Client: How does a minibinder hold on to a site that combines an exposed strand edge, whose backbone needs hydrogen-bond partners, with oily side chains set among polar loops? My target is Protein suppressor of npr1-1 from Pyrus, possibly a single domain of it.

Target: MKSLEYLYVSRCSKLEKFPEISEVMNNLSVLDLGGTAIKELPASILNLTSLVTLKLNDCRELESLPSSISHMKSLEYLYVSGCPKLEKFPEISEVMNNLSELDLGGTAIKELPASILNLTSLVTLKLNDCRELESLPSSISHMKSLEYLDVSGCSKLEKFPEISEVM

Starting binder: NNNRPYSADELALRIKRREGYTKVTAIIRGKPVAIFYFDKKGEVLEAEKLDPRLPRRLMERLERISRFVIGN

Predicted complex (target, then binder):
């Protein structure tokens, strides 16, 4: 019987690239890359087939997340707080029915894609201190599992768009 | 203390969906300040001001934000 594996690289402030994951790694449940200098993750991150928790907190150079994240079927917790160069959250092309917490606090996200509704089991959404965030997509009202929404410090959200004639 | 209008809003919403209504608790700086109960059409059934000093304009804004988030 194998133990769950944890990979903590959070002290590697000089780590600029996470390597390609050319082999399926089905033993890794937690990957903590917090505080690294990574600019992106490879699309091959989806090969972490048992990953439950991905931490990217305080990755100050992180500019993007791969769209392949929507295929990470085991993912339950995605923490991406304190990433001031992250301006976009990728389109979510597949239903992610296990993701329950998404933390984008302190990012430079300007909007969330309407495909955020594919996070069908999301309970907690943190957008605190997303100072560039101008609106929430109307599709947020279809996220029926949502129980906690933090928009503190989103100074550009002073006016919400009216829920009216927008399809 | 709380007199910083451009940064004073530390809003979080706690949402509880039940049969017949949705309860939304508005939390500012970690403190619940208002509760809204919405029917299935998004109309306010009841609004409770937990902090009596909450200005009317902010109460109305919190209601609009809550309605947008829960939809109809």
């Amino acid at each position: 019987m194998k133990s769950l594996e944890y990979l903590y690289v959070s002290r590697c402030s000089k780590l600029e690239k996470f390597p390609e994951i050319s082999e399926v790694m089905n033993n890794l449940s937690v990957l903590d890359l917090g505080g690294t200098a990574i600019k992106e993750l490879p699309a091959s991150i989806l090969n972490l087939t048992s990953l439950v928790t991905l931490k990217l907190n305080d990755c100050r150079e992180l500019e993007s997340l791969p769209s392949s994240i929507s295929h990470m079927k085991s993912l339950e917790y995605l923490y991406v707080s304190g990433c001031p160069k992250l301006e976009k959250f990728p389109e979510i092309s597949e239903v992610m029915n296990n993701l329950s917490e998404l933390d984008l606090g302190g990012t430079a996200i300007k909007e969330l894609p309407a495909s955020i509704l594919n996070l069908t089991s999301l309970v907690t959404l943190k957008l605190n201190d997303c100072r560039e965030l101008e609106s929430l997509p109307s599709s947020i009202s279809h996220m029926k599992s949502l129980e906690y929404l933090d928009v503190s410090g989103c100074s550009k959200l002073e006016k919400f768009p009216e829920i009216s004639e927008v399809m | 203390n709380n007199n910083r209008p451009y940064s004073a809003d530390e809003l979080a919403l706690r949402i509880k969906r039940r049969e017949g209504y949705t309860k939304v608790t508005a939390i500012i700086r970690g403190k619940p300040v208002a509760i809204f109960y919405f029917d299935k059409k998004g109309e306010v059934l009841e609004a409770e001001k937990l902090d009596p000093r909450l200005p009317r304009r902010l109460m109305e804004r919190l209601e609009r934000i809550s309605r947008f988030v829960i939809g109809n």

Consultant: The structures and binding outcomes here are all computed predictions, not measurements. The starting binder lays a strand, including Leu11, Leu13 and Ile15, along the target backbone from Glu147 to Ser152. Its helix sets Ile65, Phe68 and Val69 against a patch that includes target Leu136, Leu149 and Phe160. Throughout, numbers up to 72 belong to the binder and higher ones to the target.

Client: True or false: relative to the start, methionine in place of Phe68 would favor binding.

Consultant: False; it is predicted to disfavor binding strongly. The ring touches target Leu136, Ser138, Phe160 and Ile163, while methionine keeps only Leu136. A thin, flexible chain probably cannot cover so broad a patch.

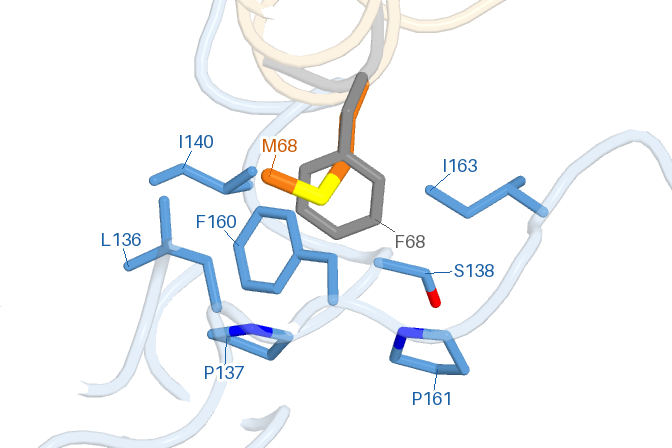
Methionine in place of Phe68, with the old side chain gray, the new one orange and target residues, including Leu136, Phe160 and Ile163, blue. Only one of the repeated predictions is pictured each time, with dashes for its possible hydrogen bonds; the text counts only contacts that most of the models share.

Client: Assess whether phenylalanine in place of Ala12, with aspartate in place of Arg67, damages binding.

Consultant: It does; predicted binding suffers badly. Ala12 rests against target Tyr148 and Asp150, while Arg67 has no lasting contact. The mutant cannot be placed reliably on the target. A ring may crowd the paired strands, but either substitution could be responsible.

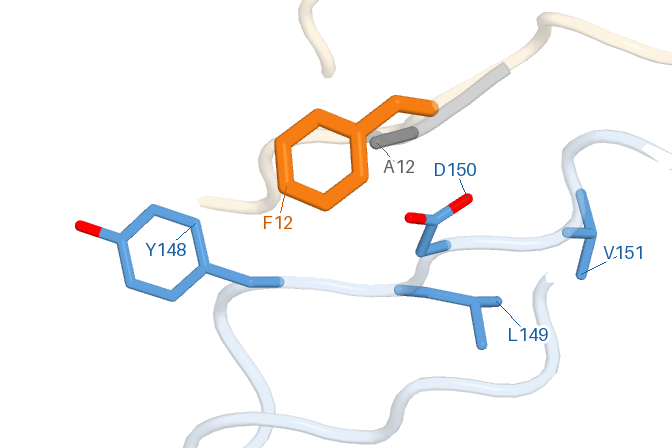
Phenylalanine in place of Ala12, near target Tyr148 and Asp150.

Client: Give me a call on asparagine in place of Asp9 and glutamine in place of Arg67: keep, cut, or indifferent?

Consultant: Keep; modelled binding improves, and this mutant becomes the running best. Loop position 9 retains its backbone hydrogen bond to target Gly153, and Gln67 on the helix gains contact with Ile163. Both substitutions trade a charge for a neutral amide, and their contributions cannot be separated.

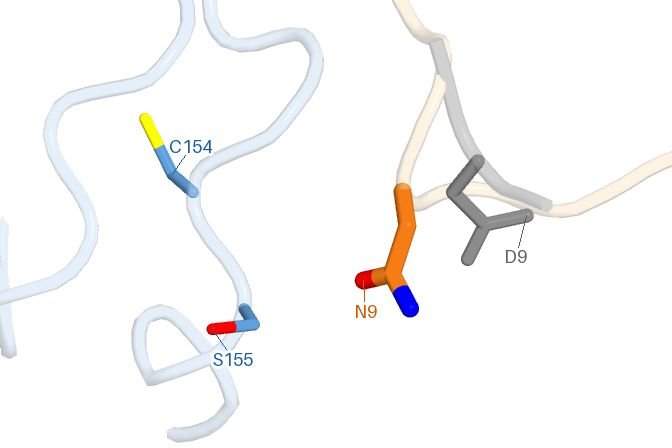
Asparagine in place of Asp9, near target Cys154 and Ser155.

Client: Do leucine in place of Asn9 and histidine in place of Arg14 make a better or a worse binder?

Consultant: A worse binder, by prediction. Leucine keeps the bond to target Gly153 and adds contact with Ser155. Histidine, like arginine, only grazes Glu147 and Tyr148. These contacts don't explain the decline.

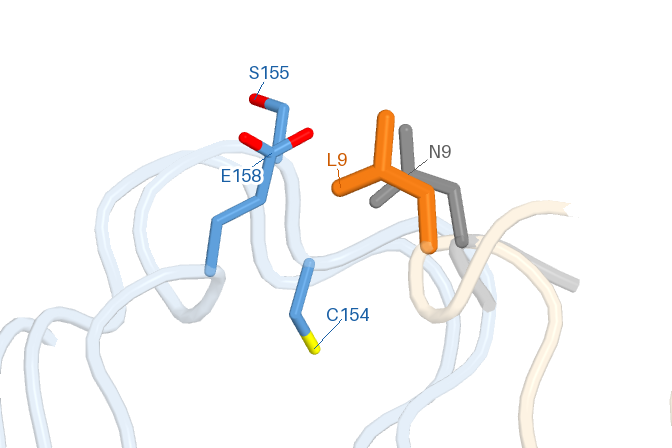
Leucine in place of Asn9, near target Cys154, Ser155 and Glu158.

Client: True or false: relative to the running best, lysine in place of Glu10 would favor binding.

Consultant: False; it is expected to disfavor binding. This loop residue brushes target Ser152 before, and Ser152 and Gly153 after, while binder Phe68 loses contact with Pro161. The charge reversal may act indirectly.

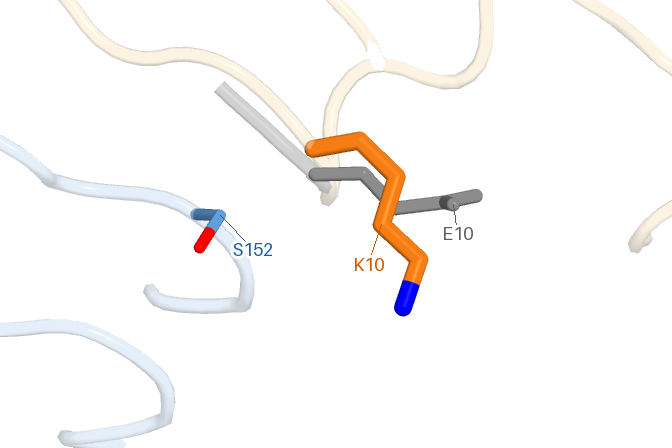
Lysine in place of Glu10, near target Ser152.

Client: Assess whether valine in place of Ile70 damages binding.

Consultant: It doesn't; computed binding improves, and Val70 joins the running best. Either side chain only skims target Ser141 and Lys144, so the gains lie elsewhere. Arg61 bonds to the backbone of target Leu157, Phe68 reaches Pro137, and the Gly71 backbone bonds to Ser141. The smaller residue may let the helix settle more snugly.

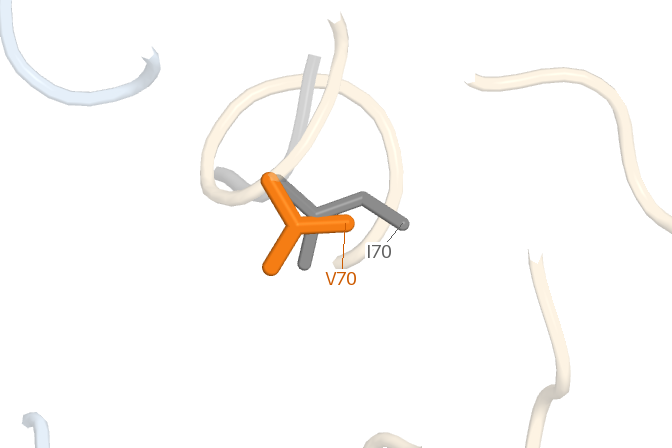
Valine in place of Ile70, with no target residue near enough to draw.

Client: Keep, cut, or indifferent: methionine in place of Phe68 with histidine in place of Gly71?

Consultant: Cut; predicted binding worsens sharply. Phe68 now covers target Leu136, Pro137, Ser138, Ile140 and Phe160, of which methionine retains only Phe160. His71 keeps the backbone bond to Ser141, but Arg61 loses its bonds to Leu157 and Glu158. This fits the earlier cost of removing the ring, though histidine may contribute.

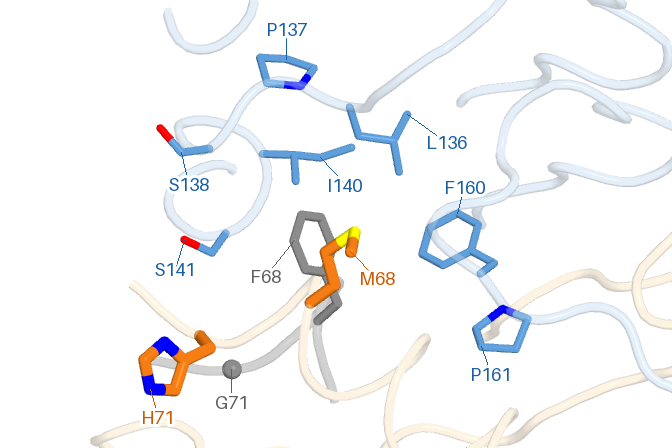
Methionine in place of Phe68 and histidine in place of Gly71, near target Leu136, Ser141 and Phe160.

Client: Does isoleucine in place of Ala8 make a better or a worse binder?

Consultant: Neither; predicted binding stays comparable, and Ala8 remains. Alanine has no stable partner, whereas isoleucine leans on target Glu158. Binder Ser7 gains a hydrogen bond to Glu158 and Asn9 one to the Cys154 backbone, but Arg61 lets go of Leu157. The gains and the loss may cancel.

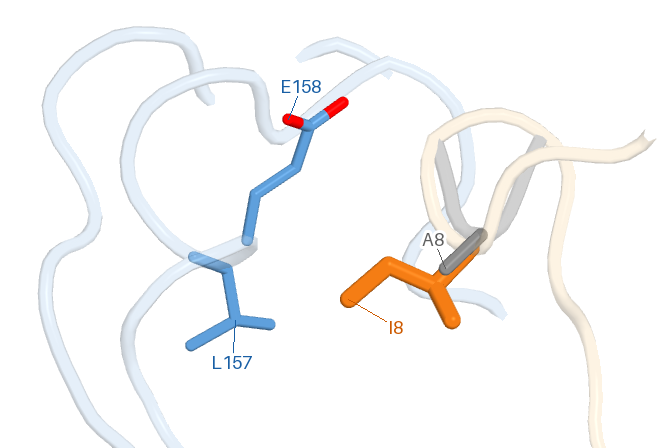
Isoleucine in place of Ala8, near target Leu157 and Glu158.

Client: True or false: lysine in place of Ile65 with tyrosine in place of Phe68 would favor binding.

Consultant: False; the pair is predicted to disfavor it. Position 65 moves from target Pro161 to Phe160. Tyrosine hydrogen-bonds to the Leu136 backbone but gives up Pro137 and Ser138. Binder Lys16 gains a salt bridge with Glu147, while Leu11 loses its packing against Val151 and Arg61 its bonds to Leu157 and Glu158. The new polar contacts apparently do not repay those losses.

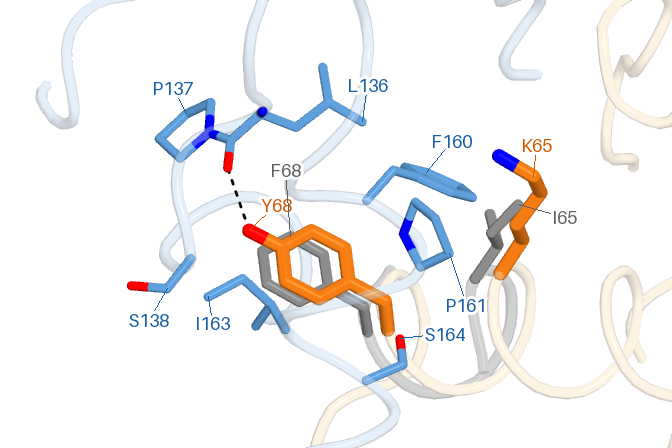
Tyrosine in place of Phe68 and lysine in place of Ile65, near target Leu136, Phe160 and Pro161.

Client: Assess whether asparagine in place of Leu13 and glutamine in place of Arg61 damage binding.

Consultant: They do; modelled binding suffers severely. Leu13 pairs with target Leu149 and nestles against it, and Arg61 bonds to the backbone of Leu157 and Glu158. The mutant has no trustworthy bound arrangement, perhaps because strand and helix both lose an anchor.

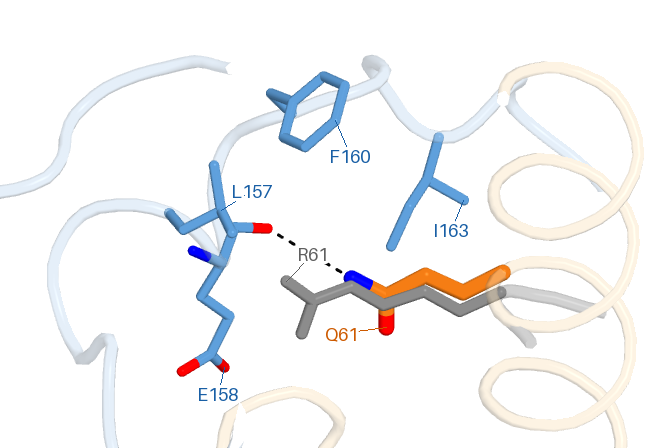
Glutamine in place of Arg61, near target Leu157, Glu158 and Phe160.

Client: What is your call on leucine in place of Met59?

Consultant: Indifferent; computed binding is flat, and Met59 stays. Neither residue at this helix position engages the target steadily, so exchanging one oily chain for another probably matters little.

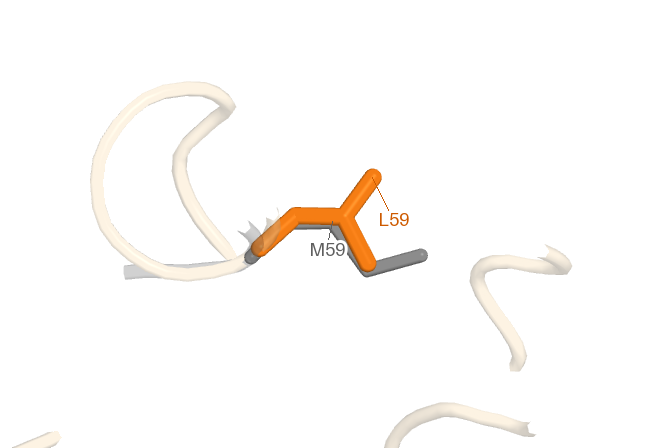
Leucine in place of Met59, with no target residue near enough to draw.

Client: Is the binder better or worse with glutamate in place of Leu11 and isoleucine in place of Arg61?

Consultant: Much worse, as predicted. Glu11 keeps the backbone pairing but rests against target Ser152 instead of Val151, and Ile61 loses arginine's hold on Leu157 and Glu158. The binder shifts: Glu10 gains a bond to Tyr148, but Asn9 loses its bond to Gly153, Leu13 its packing with Leu149, and Phe68 its contact with Phe160. A charge beside valine and a hydrocarbon facing polar backbone are both plausible mismatches.

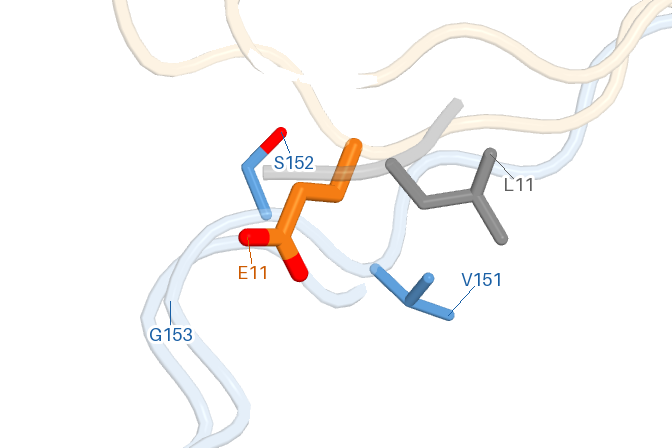
Glutamate in place of Leu11, near target Val151, Ser152 and Gly153.

Client: True or false: methionine in place of both Leu13 and Phe68 would favor binding.

Consultant: False; binding is expected to weaken. Met13 preserves leucine's contacts with target Leu149, but Met68 merely brushes Ile140 and Ser141. The bonds from Arg61 to Leu157 and from Gly71 to Ser141 also go. The missing ring is the likelier cause, since its removal alone hurts the starting design.

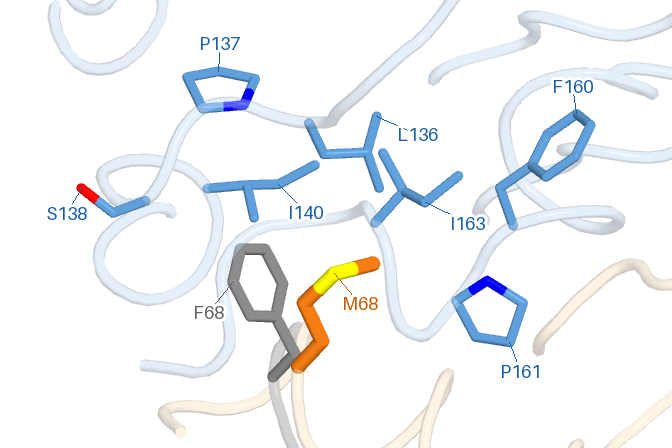
Methionine in place of Phe68, near target Leu136, Ile140 and Phe160.

Client: Assess whether lysine in place of both Arg14 and Arg61 damages binding.

Consultant: It doesn't; predicted binding is stable, though the running best keeps its arginines. Position 14 still only grazes target Glu147. Lys61 bonds to the backbone of Glu158 and Phe160 instead of Leu157 and Glu158, suggesting that either long, positive donor suits this loop.

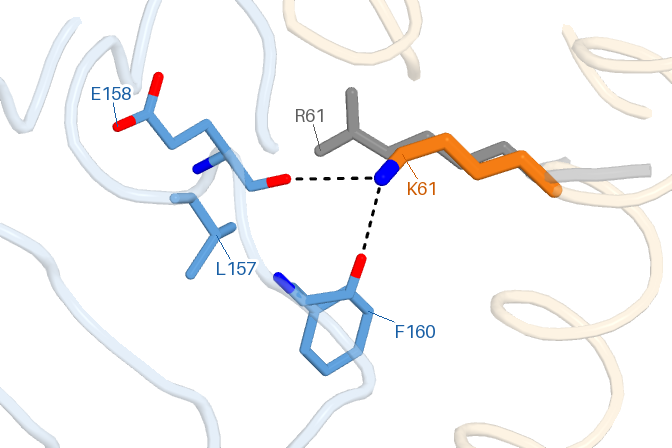
Lysine in place of Arg61, near target Leu157, Glu158 and Phe160.

Client: Give me a call on asparagine in place of Gly71.

Consultant: Cut; modelled binding worsens greatly. The backbone bond to target Ser141 survives, but Arg61 loses Leu157 and Phe68 loses Pro137. Glycine may allow a turn or close approach that larger residues hinder, which would also fit the mutant carrying histidine here.

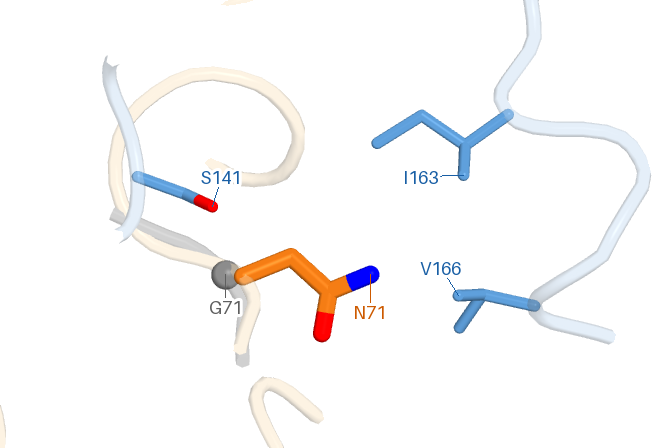
Asparagine in place of Gly71, near target Ser141, Ile163 and Val166.

Client: Do isoleucine in place of Leu11 and tyrosine in place of Asn72 make a better or a worse binder?

Consultant: A far worse one in the prediction. Isoleucine keeps leucine's contacts with target Val151 and Ser152. Asn72 lightly touches Ser141, His142 and Lys144, whereas tyrosine lies against Val166. Meanwhile Gly71 loses its bond to Ser141, and Phe68 leaves Pro137. The bulky ring may pull the tail aside, but isoleucine cannot be cleared.

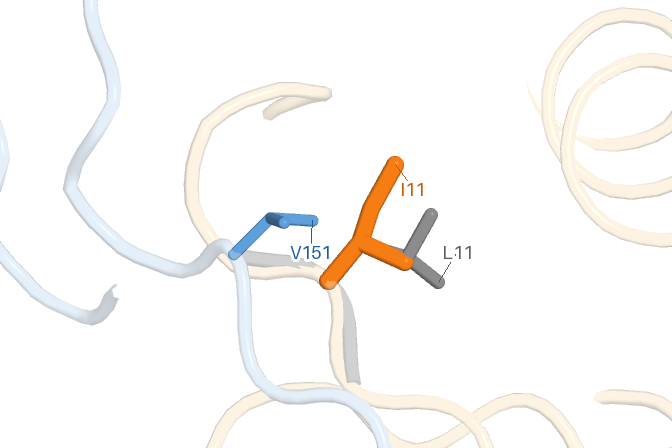
Isoleucine in place of Leu11, near target Val151.

Client: Which design is best overall?

Consultant: The one with asparagine in place of Asp9, glutamine in place of Arg67 and valine in place of Ile70. It is predicted to bind far better than the start, with a confidently modelled interface.

Its sequence: NNNRPYSANELALRIKRREGYTKVTAIIRGKPVAIFYFDKKGEVLEAEKLDPRLPRRLMERLERISQFVVGN

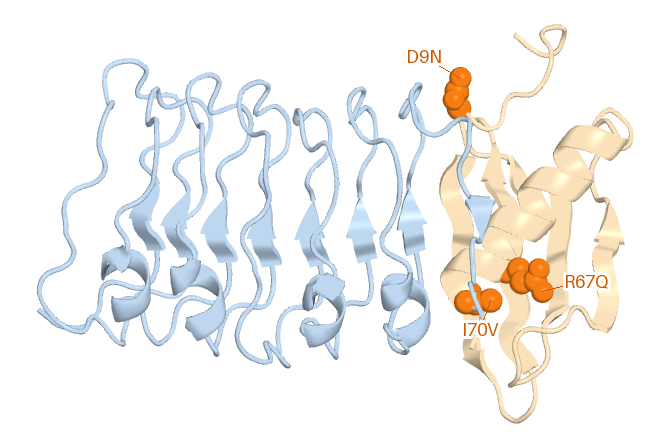
The whole final complex, with the target pale blue, the binder pale orange and side chains that differ from the start as orange spheres.

Client: What does this target want from a binder?

Consultant: The predictions favor backbone pairing through binder positions 9, 11, 13 and 15, supported by oily side chains: Leu11 against target Val151, Leu13 against Leu149 and Ile15 against Leu146. Small Ala12 fits beside Tyr148 and Asp150.

On the helix, they favor phenylalanine at 68 spanning the patch around target Leu136 and Phe160, flanked by hydrophobic Ile65 and Val69. Arginine or lysine at 61 can bond to the backbone around Glu158. Valine is preferred to isoleucine at 70, and glycine suits 71.

The clearest things to avoid are methionine at 68 and asparagine at 71, followed by lysine at 10, each predicted to hurt on its own. Bulk at 12 or 72, polar residues at 11, 13 or 65, and an uncharged residue at 61 also look risky, though that evidence comes only from paired substitutions.